Researcher: How does an antibody grip a helical surface where greasy aromatic side chains sit beside acidic and basic ones? That is the problem posed by a winged helix-turn-helix domain-containing protein from Candidatus Omnitrophota.

The target is: MITEIGFVAGDIWRILDEKGSMKLSKVIKQVSHPEDLTLMAVGWLCREGHVTIVEKAHDRILELRKRNV

The starting antibody, numbered sequentially along each chain, is: VH: EVQLVESGGGLVQPGGSLRLSCAASGFTSSNGPWHWVRQAPGKGLEWVASIFPILGLTYYADSVKGRFTISADTSKNTAYLQMNSLRAEDTAVYYCARPSPEVSSSFFAYWGQGTLVTVSS VL: DIQMTQSPSSLSASVGDRVTITCRASQSVYNYVAWYQQKPGKAPKLLIYSNTNLYSGVPSRFSGSRSGTDFTLTISSLQPEDFATYYCQQVSYPSGNTFGQGTKVEIK

Computed backbone of the complex, before any changes:
Amino acid sequence: MITEIGFVAGDIWRILDEKGSMKLSKVIKQVSHPEDLTLMAVGWLCREGHVTIVEKAHDRILELRKRNV
Amino acid sequence: EVQLVESGGGLVQPGGSLRLSCAASGFTSSNGPWHWVRQAPGKGLEWVASIFPILGLTYYADSVKGRFTISADTSKNTAYLQMNSLRAEDTAVYYCARPSPEVSSSFFAYWGQGTLVTVSS
Amino acid sequence: DIQMTQSPSSLSASVGDRVTITCRASQSVYNYVAWYQQKPGKAPKLLIYSNTNLYSGVPSRFSGSRSGTDFTLTISSLQPEDFATYYCQQVSYPSGNTFGQGTKVEIK
Repeated sequence: MITEIGFVAGDIWRILDEKGSMKLSKVIKQVSHPEDLTLMAVGWLCREGHVTIVEKAHDRILELRKRNV
Repeated sequence: EVQLVESGGGLVQPGGSLRLSCAASGFTSSNGPWHWVRQAPGKGLEWVASIFPILGLTYYADSVKGRFTISADTSKNTAYLQMNSLRAEDTAVYYCARPSPEVSSSFFAYWGQGTLVTVSS
Repeated sequence: DIQMTQSPSSLSASVGDRVTITCRASQSVYNYVAWYQQKPGKAPKLLIYSNTNLYSGVPSRFSGSRSGTDFTLTISSLQPEDFATYYCQQVSYPSGNTFGQGTKVEIK
């Protein structure tokens, strides 16, 4: 469902905007949405250029992508 | 000190158009979503539309798709609802709503006072 | 679409009564519910979010719970200021009309 994924993407974006970079596992726990929809929304955010994933050891860190001026 | 103020309501004939505005003040970020919720006289609440301005995401209830357009000007902390091809069943008080920092984007923590739209011959 | 069927549509109660209002979702997969209070001529106020969380500033006599597809708002001891209309909202699947039809709580 495109609508559900979009609302979940909005929630992920808002959490990262407020709190800065965050582990994927922590984002999954903090949103009030199913994990499968949350992962799809992360994928959408990355594909659209809003979020980057930085891999460190066993952790995936999400952060908002900064836009060039 | 957070405030939402709707404006632009009024009387309009079927087939007409109106543009509603929702001005926000006291928010620390303009980046979050905006929602429109309506309530027909003596009836319940109905979600109408939502926008996430930074993500470029817009969503509409089936009852208004193709007729209503939600937009936002983040530099003015204002959201808009353009209502075209208005019908009698669109008669309602239109509320603007937004989440607070405590809740996720889909929970309406802040509400304006509402603006009345009457669609009548 | 997920439909929210709210019951009862109205009830009469006295100050001090325990009041229970129920919403039932038509499906169970992505159900997160909010509860709102609305007084005549006023905008709704958020009471409960994410099924059970009391919103900041809301009196502790309000509580929310879930059992399967049944979501419940409870007012443990009704106060004079609690006579209002209450709405549930399903927020995990926001297409269509996501609110229940409302429950009017009236003074007996």

Modeller: Every structure and outcome here is a computed prediction, and none is an experimental measurement.

Researcher: Take heavy-chain Ser100→Thr + heavy-chain Ser106→Ala + light-chain Ser92→Lys. The Ser100 backbone hydrogen-bonds to target Arg14, while the other serines graze target Phe7 and Glu4, respectively.

Modeller: The variant ranks worse than the start. It has no reliable binding arrangement, so no single change can be blamed.

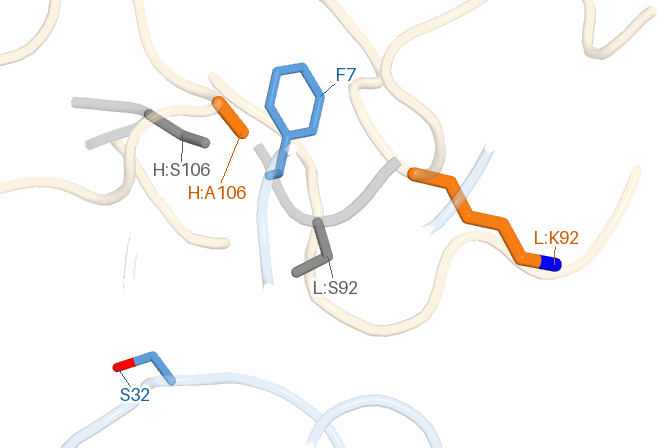
Heavy-chain Ser106→Ala and light-chain Ser92→Lys with target Phe7 and Ser32; old side chains are gray, new ones orange and target residues blue. These views use one predicted model apiece and draw its polar contacts as dashes; some don't hold up in repeat predictions, and the text doesn't count them.

Researcher: What about heavy-chain Ile54→Val + light-chain Ser92→Phe + light-chain Tyr93→Ser? Ile54 rests on target Trp13, and Tyr93 on target Glu4, which Ser92 brushes.

Modeller: Predicted affinity is about level, so the start stays. Val54 still meets Trp13, and Phe92 covers Glu4 as Ser93 recedes. One ring may stand in for the other.

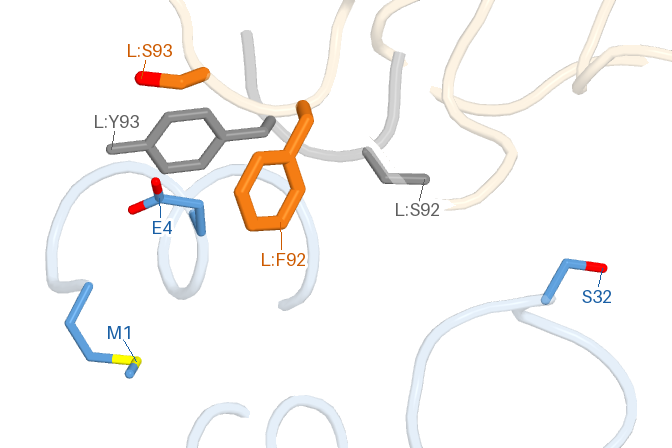
Light-chain Tyr93→Ser and Ser92→Phe with target Met1, Glu4 and Ser32.

Researcher: And heavy-chain Ser29→Ala, where the serine just reaches target Asp17?

Modeller: It ranks about the same and is not kept. Ala29 has no steady partner, suggesting that the hydroxyl contributes little.

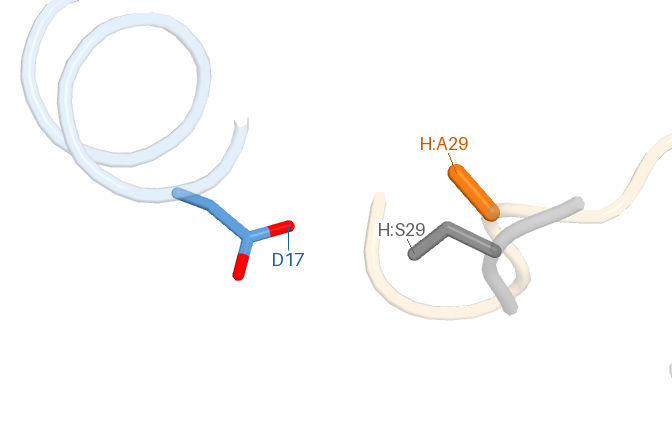
Heavy-chain Ser29→Ala with target Asp17.

Researcher: Consider heavy-chain Ser100→Gly + light-chain Ser50→Pro + light-chain Tyr93→Asn. Ser100 bonds to target Arg14, Ser50 skims target Ser32, and Tyr93 lies against target Glu4.

Modeller: This is computed to be neutral, leaving the start in place. Pro50 loses touch, Asn93 still meets Glu4, and Gly100 keeps the Arg14 bond, which uses the backbone and needs no side chain.

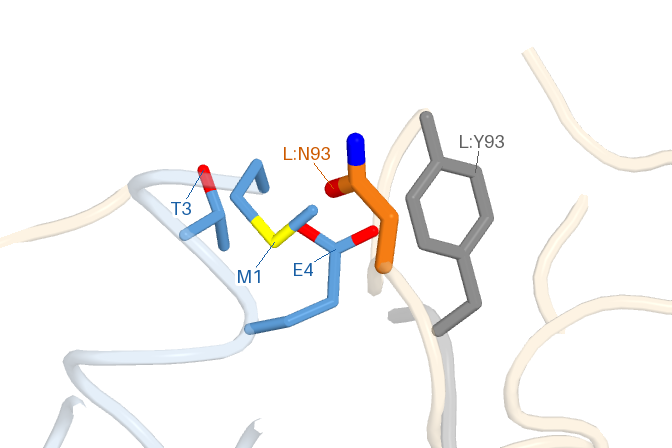
Light-chain Tyr93→Asn with target Met1, Thr3 and Glu4.

Researcher: How does heavy-chain Leu57→Gly + heavy-chain Ser105→Asp + light-chain Ser92→Asp fare? Leu57 contacts target Gly6 and Trp44, Ser105 hydrogen-bonds to target Asp11 and Arg14, and Ser92 grazes target Glu4.

Modeller: It is far less likely to bind, by the model, and no dependable complex emerges. Lost hydrophobic packing could contribute, as could repulsion between the new acids and Asp11 and Glu4.

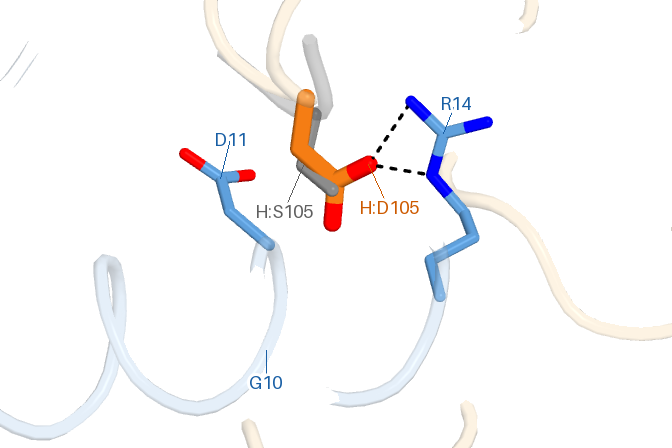
Heavy-chain Ser105→Asp with target Gly10, Asp11 and Arg14.

Researcher: What of light-chain Ser92→Tyr alone, at that faint contact with target Glu4?

Modeller: Predicted affinity is higher, and this becomes the working design. Tyr92 settles against target Pro34. Aromatic rings pack well on proline, and the larger side chain probably reaches surface that serine cannot.

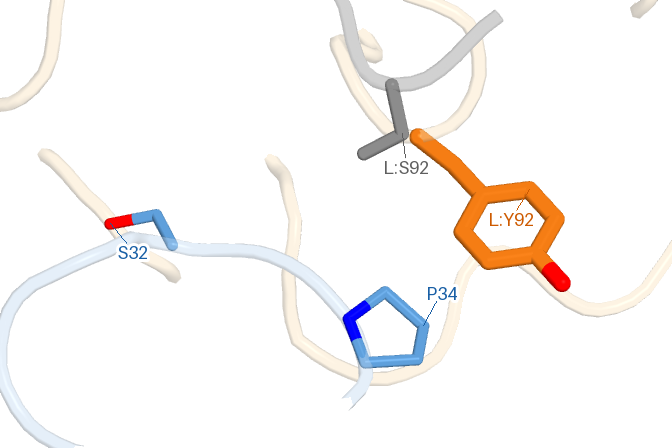
Light-chain Ser92→Tyr with target Ser32 and Pro34.

Researcher: Then heavy-chain Gly32→Asp? The glycine sits at the edge of target Arg14.

Modeller: It is computed to be strongly unfavorable and is dropped. The model finds no convincing placement, so contacts offer no explanation. A nearby opposite charge is evidently not enough here.

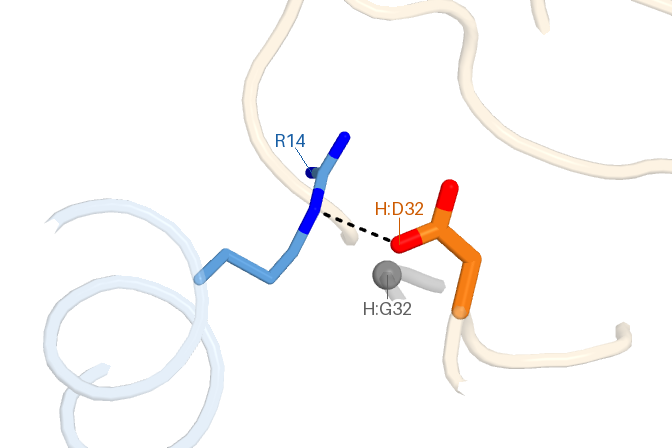
Heavy-chain Gly32→Asp with target Arg14.

Researcher: And heavy-chain Ser105→Leu, replacing the serine that bonds to target Asp11 and Arg14?

Modeller: That ranks far worse, again without a trustworthy structure, and is set aside. Leucine cannot make the hydroxyl's hydrogen bonds, which may matter in these surroundings.

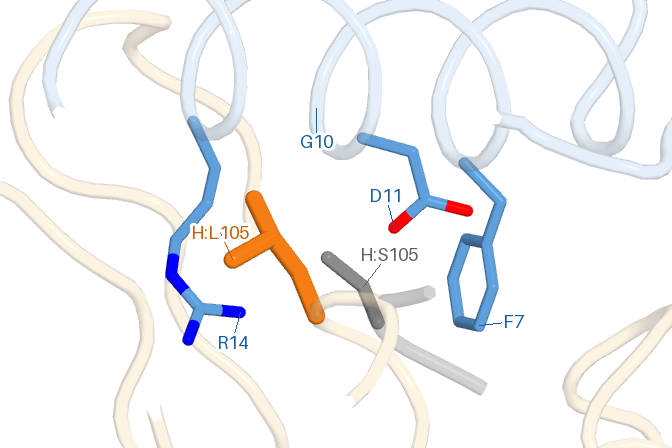
Heavy-chain Ser105→Leu with target Phe7, Gly10, Asp11 and Arg14.

Researcher: Take heavy-chain Phe52→Ile + heavy-chain Ile54→Val + light-chain Pro94→Ser. On the target, Phe52 covers Phe7 and Gly10, Ile54 meets Trp13 and Arg67, and Pro94 touches Glu4 and Phe7.

Modeller: Predicted affinity hardly moves, so the working design stands. Ile52 keeps Phe7 and Val54 keeps Trp13, while Ser94 disengages and some heavy-chain contacts with Arg14 lapse. Smaller hydrophobic groups seem adequate against these rings.

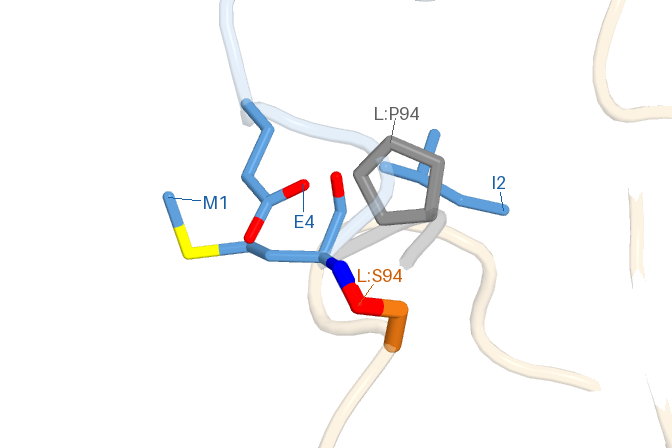
Light-chain Pro94→Ser with target Met1, Ile2 and Glu4, the old binder laid onto the new pose.

Researcher: What about heavy-chain Ser106→Arg? That serine now lies against target Phe7.

Modeller: It is expected to hurt and is not kept. Arg106 retains Phe7 and adds a hydrogen bond to target His33, so the contacts do not explain the loss. Accommodating a long, charged side chain may cost more than the bond returns.

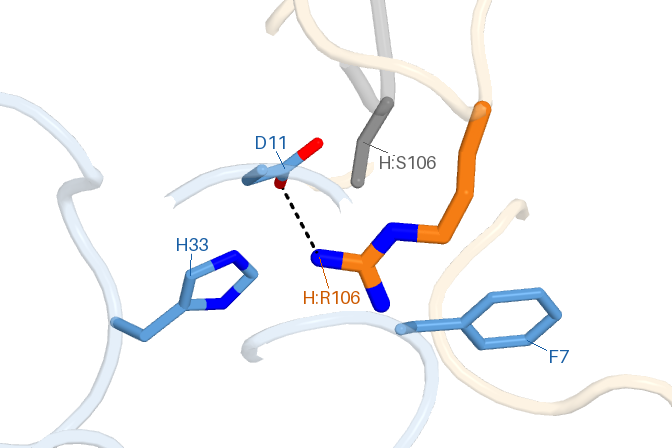
Heavy-chain Ser106→Arg with target Phe7, Asp11 and His33.

Researcher: Consider heavy-chain Ser29→Thr + Phe52→Leu + Ser104→Trp. Ser29 now hydrogen-bonds to target Asp17, Phe52 covers target Phe7 and Gly10, and Ser104 brushes target Asp11 and Arg14.

Modeller: The variant ranks about level and is not adopted. Trp104 spreads over target Asp11, Ser32 and His33 and bonds to the target Val31 backbone. Thr29 and Leu52 largely withdraw, so gains and losses may cancel.

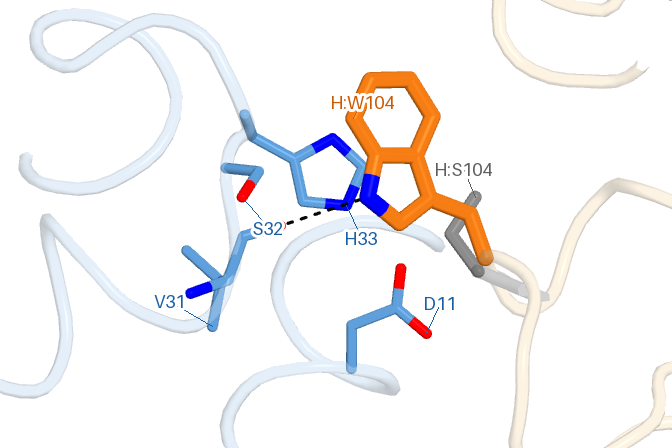
Heavy-chain Ser104→Trp with target Asp11, Val31, Ser32 and His33, the old binder laid onto the new pose.

Researcher: And heavy-chain Ser104→Lys alone, from the same slight contact with target Asp11 and Arg14?

Modeller: It is expected to make little difference, and the working design stays. Lys104 reaches target Ser32 and His33, bonding to the Ser32 backbone. Light-chain Tyr32 and Tyr92 lose their packing on target Ser32 and Pro34, perhaps offsetting that.

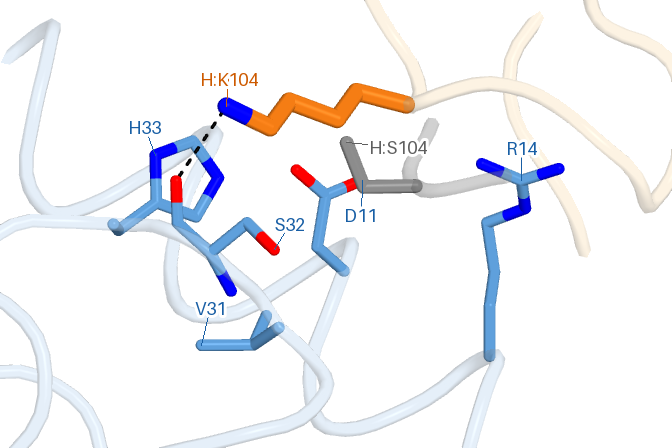
Heavy-chain Ser104→Lys with target Asp11, Arg14, Val31, Ser32 and His33.

Researcher: How about heavy-chain Ser104→Lys + light-chain Tyr93→Ser + light-chain Pro94→Ser? Ser104 brushes target Asp11 and Arg14, Tyr93 and Pro94 both meet target Glu4, and Pro94 also touches target Phe7.

Modeller: This is more likely to bind, by the model, and all three changes enter the working design. Lys104 makes the same Ser32 and His33 contacts and also lies against Asp11, a suitable neighbor for its positive charge. The serines only graze target Glu4 and Thr3. Since lysine alone is neutral, a trimmer light-chain loop may let it seat better.

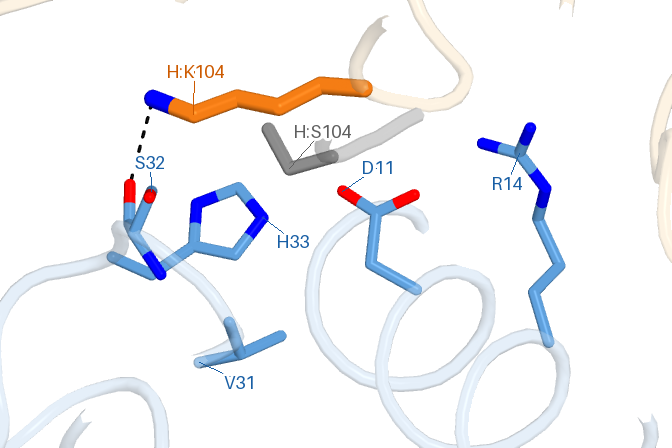
Heavy-chain Ser104→Lys with target Asp11, Arg14, Val31, Ser32 and His33.

Researcher: Take heavy-chain Gly32→Asp + Phe52→Ile + Ser105→Leu. Gly32 now has no steady contact, Phe52 rests on target Gly10 and Arg14, and Ser105 bonds to target Asp11 and Arg14.

Modeller: The combination is computed to be favorable and becomes the working design. Leu105 lies across target Phe7, Gly10, Asp11 and Arg14, keeping the backbone bond to Asp11. Ile52 and heavy-chain Pro33 meet Phe7, while Asp32 only skims Arg14.

Asp32 and Leu105 are each strongly unfavorable alone in the earlier design, so context matters. Removing the Phe52 ring may free room for leucine over Gly10, but Lys104 and the light-chain serines are also present now, and no variant separates these effects.

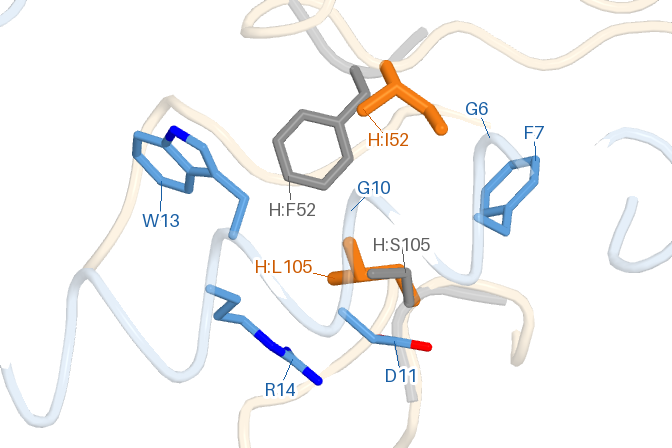
Heavy-chain Ser105→Leu and Phe52→Ile with target Gly6, Phe7, Gly10, Asp11, Trp13 and Arg14.

Researcher: And light-chain Asn53→Ser, where the asparagine has no lasting target contact?

Modeller: Predicted affinity is essentially unchanged, and it is not kept. Ser53 also stays clear of the target, which probably explains the indifference.

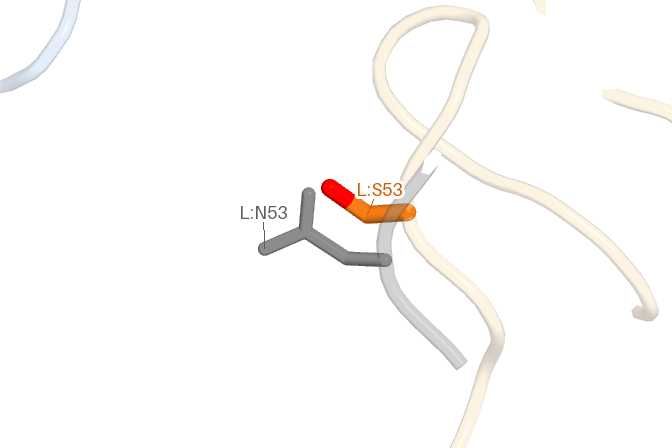
Light-chain Asn53→Ser, with no target residue close enough to draw.

Researcher: Which design comes out best overall?

Modeller: The one with heavy-chain Gly32→Asp + Phe52→Ile + Ser104→Lys + Ser105→Leu and light-chain Ser92→Tyr + Tyr93→Ser + Pro94→Ser. It ranks far better than the start, with a confidently predicted interface.

Its sequence is: VH: EVQLVESGGGLVQPGGSLRLSCAASGFTSSNDPWHWVRQAPGKGLEWVASIIPILGLTYYADSVKGRFTISADTSKNTAYLQMNSLRAEDTAVYYCARPSPEVKLSFFAYWGQGTLVTVSS VL: DIQMTQSPSSLSASVGDRVTITCRASQSVYNYVAWYQQKPGKAPKLLIYSNTNLYSGVPSRFSGSRSGTDFTLTISSLQPEDFATYYCQQVYSSSGNTFGQGTKVEIK

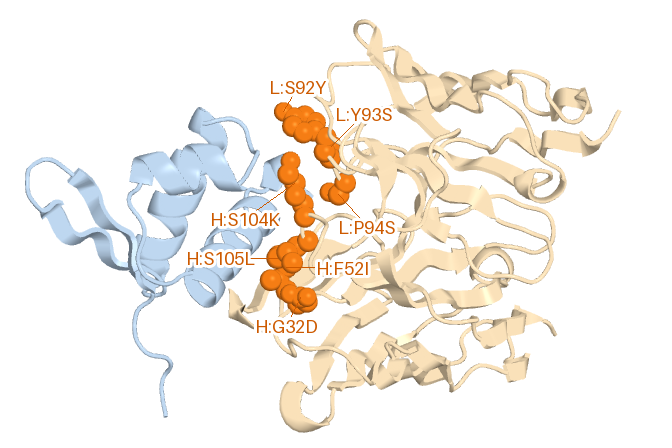
The whole final complex, target pale blue and binder pale orange, with side chains that differ from the start as orange spheres.

Researcher: So what does this target want from a binder?

Modeller: The predictions favor close packing around target Phe7, supplied by heavy-chain Pro33, His35, Ser50, Ile52, Tyr59, Leu105 and Ser106. Hydrophobic side chains suit the tryptophans too: heavy-chain Ile54 covers target Trp13, while Leu55 and Leu57 cover target Trp44.

The charged patch takes backbone hydrogen bonds, from heavy-chain positions 100 and 103 to target Arg14 and from 105 to target Asp11. Heavy-chain Lys104 spans Asp11 and the loop at target Ser32 and His33.

On the light chain, the predictions favor tyrosine at 92 beside small residues at 93 and 94. In the best design, Tyr92 has moved from Pro34 to target Ile2 and Thr3, packing and bonding backbone to backbone, and Ser94 bonds to target Glu4.

They disfavor arginine at heavy-chain 106, and stripping heavy-chain Leu57 while adding acids near target Asp11 and Glu4. They also warn against lone additions of heavy-chain Asp32 or Leu105, which are favored only together, alongside Ile52 and the earlier changes.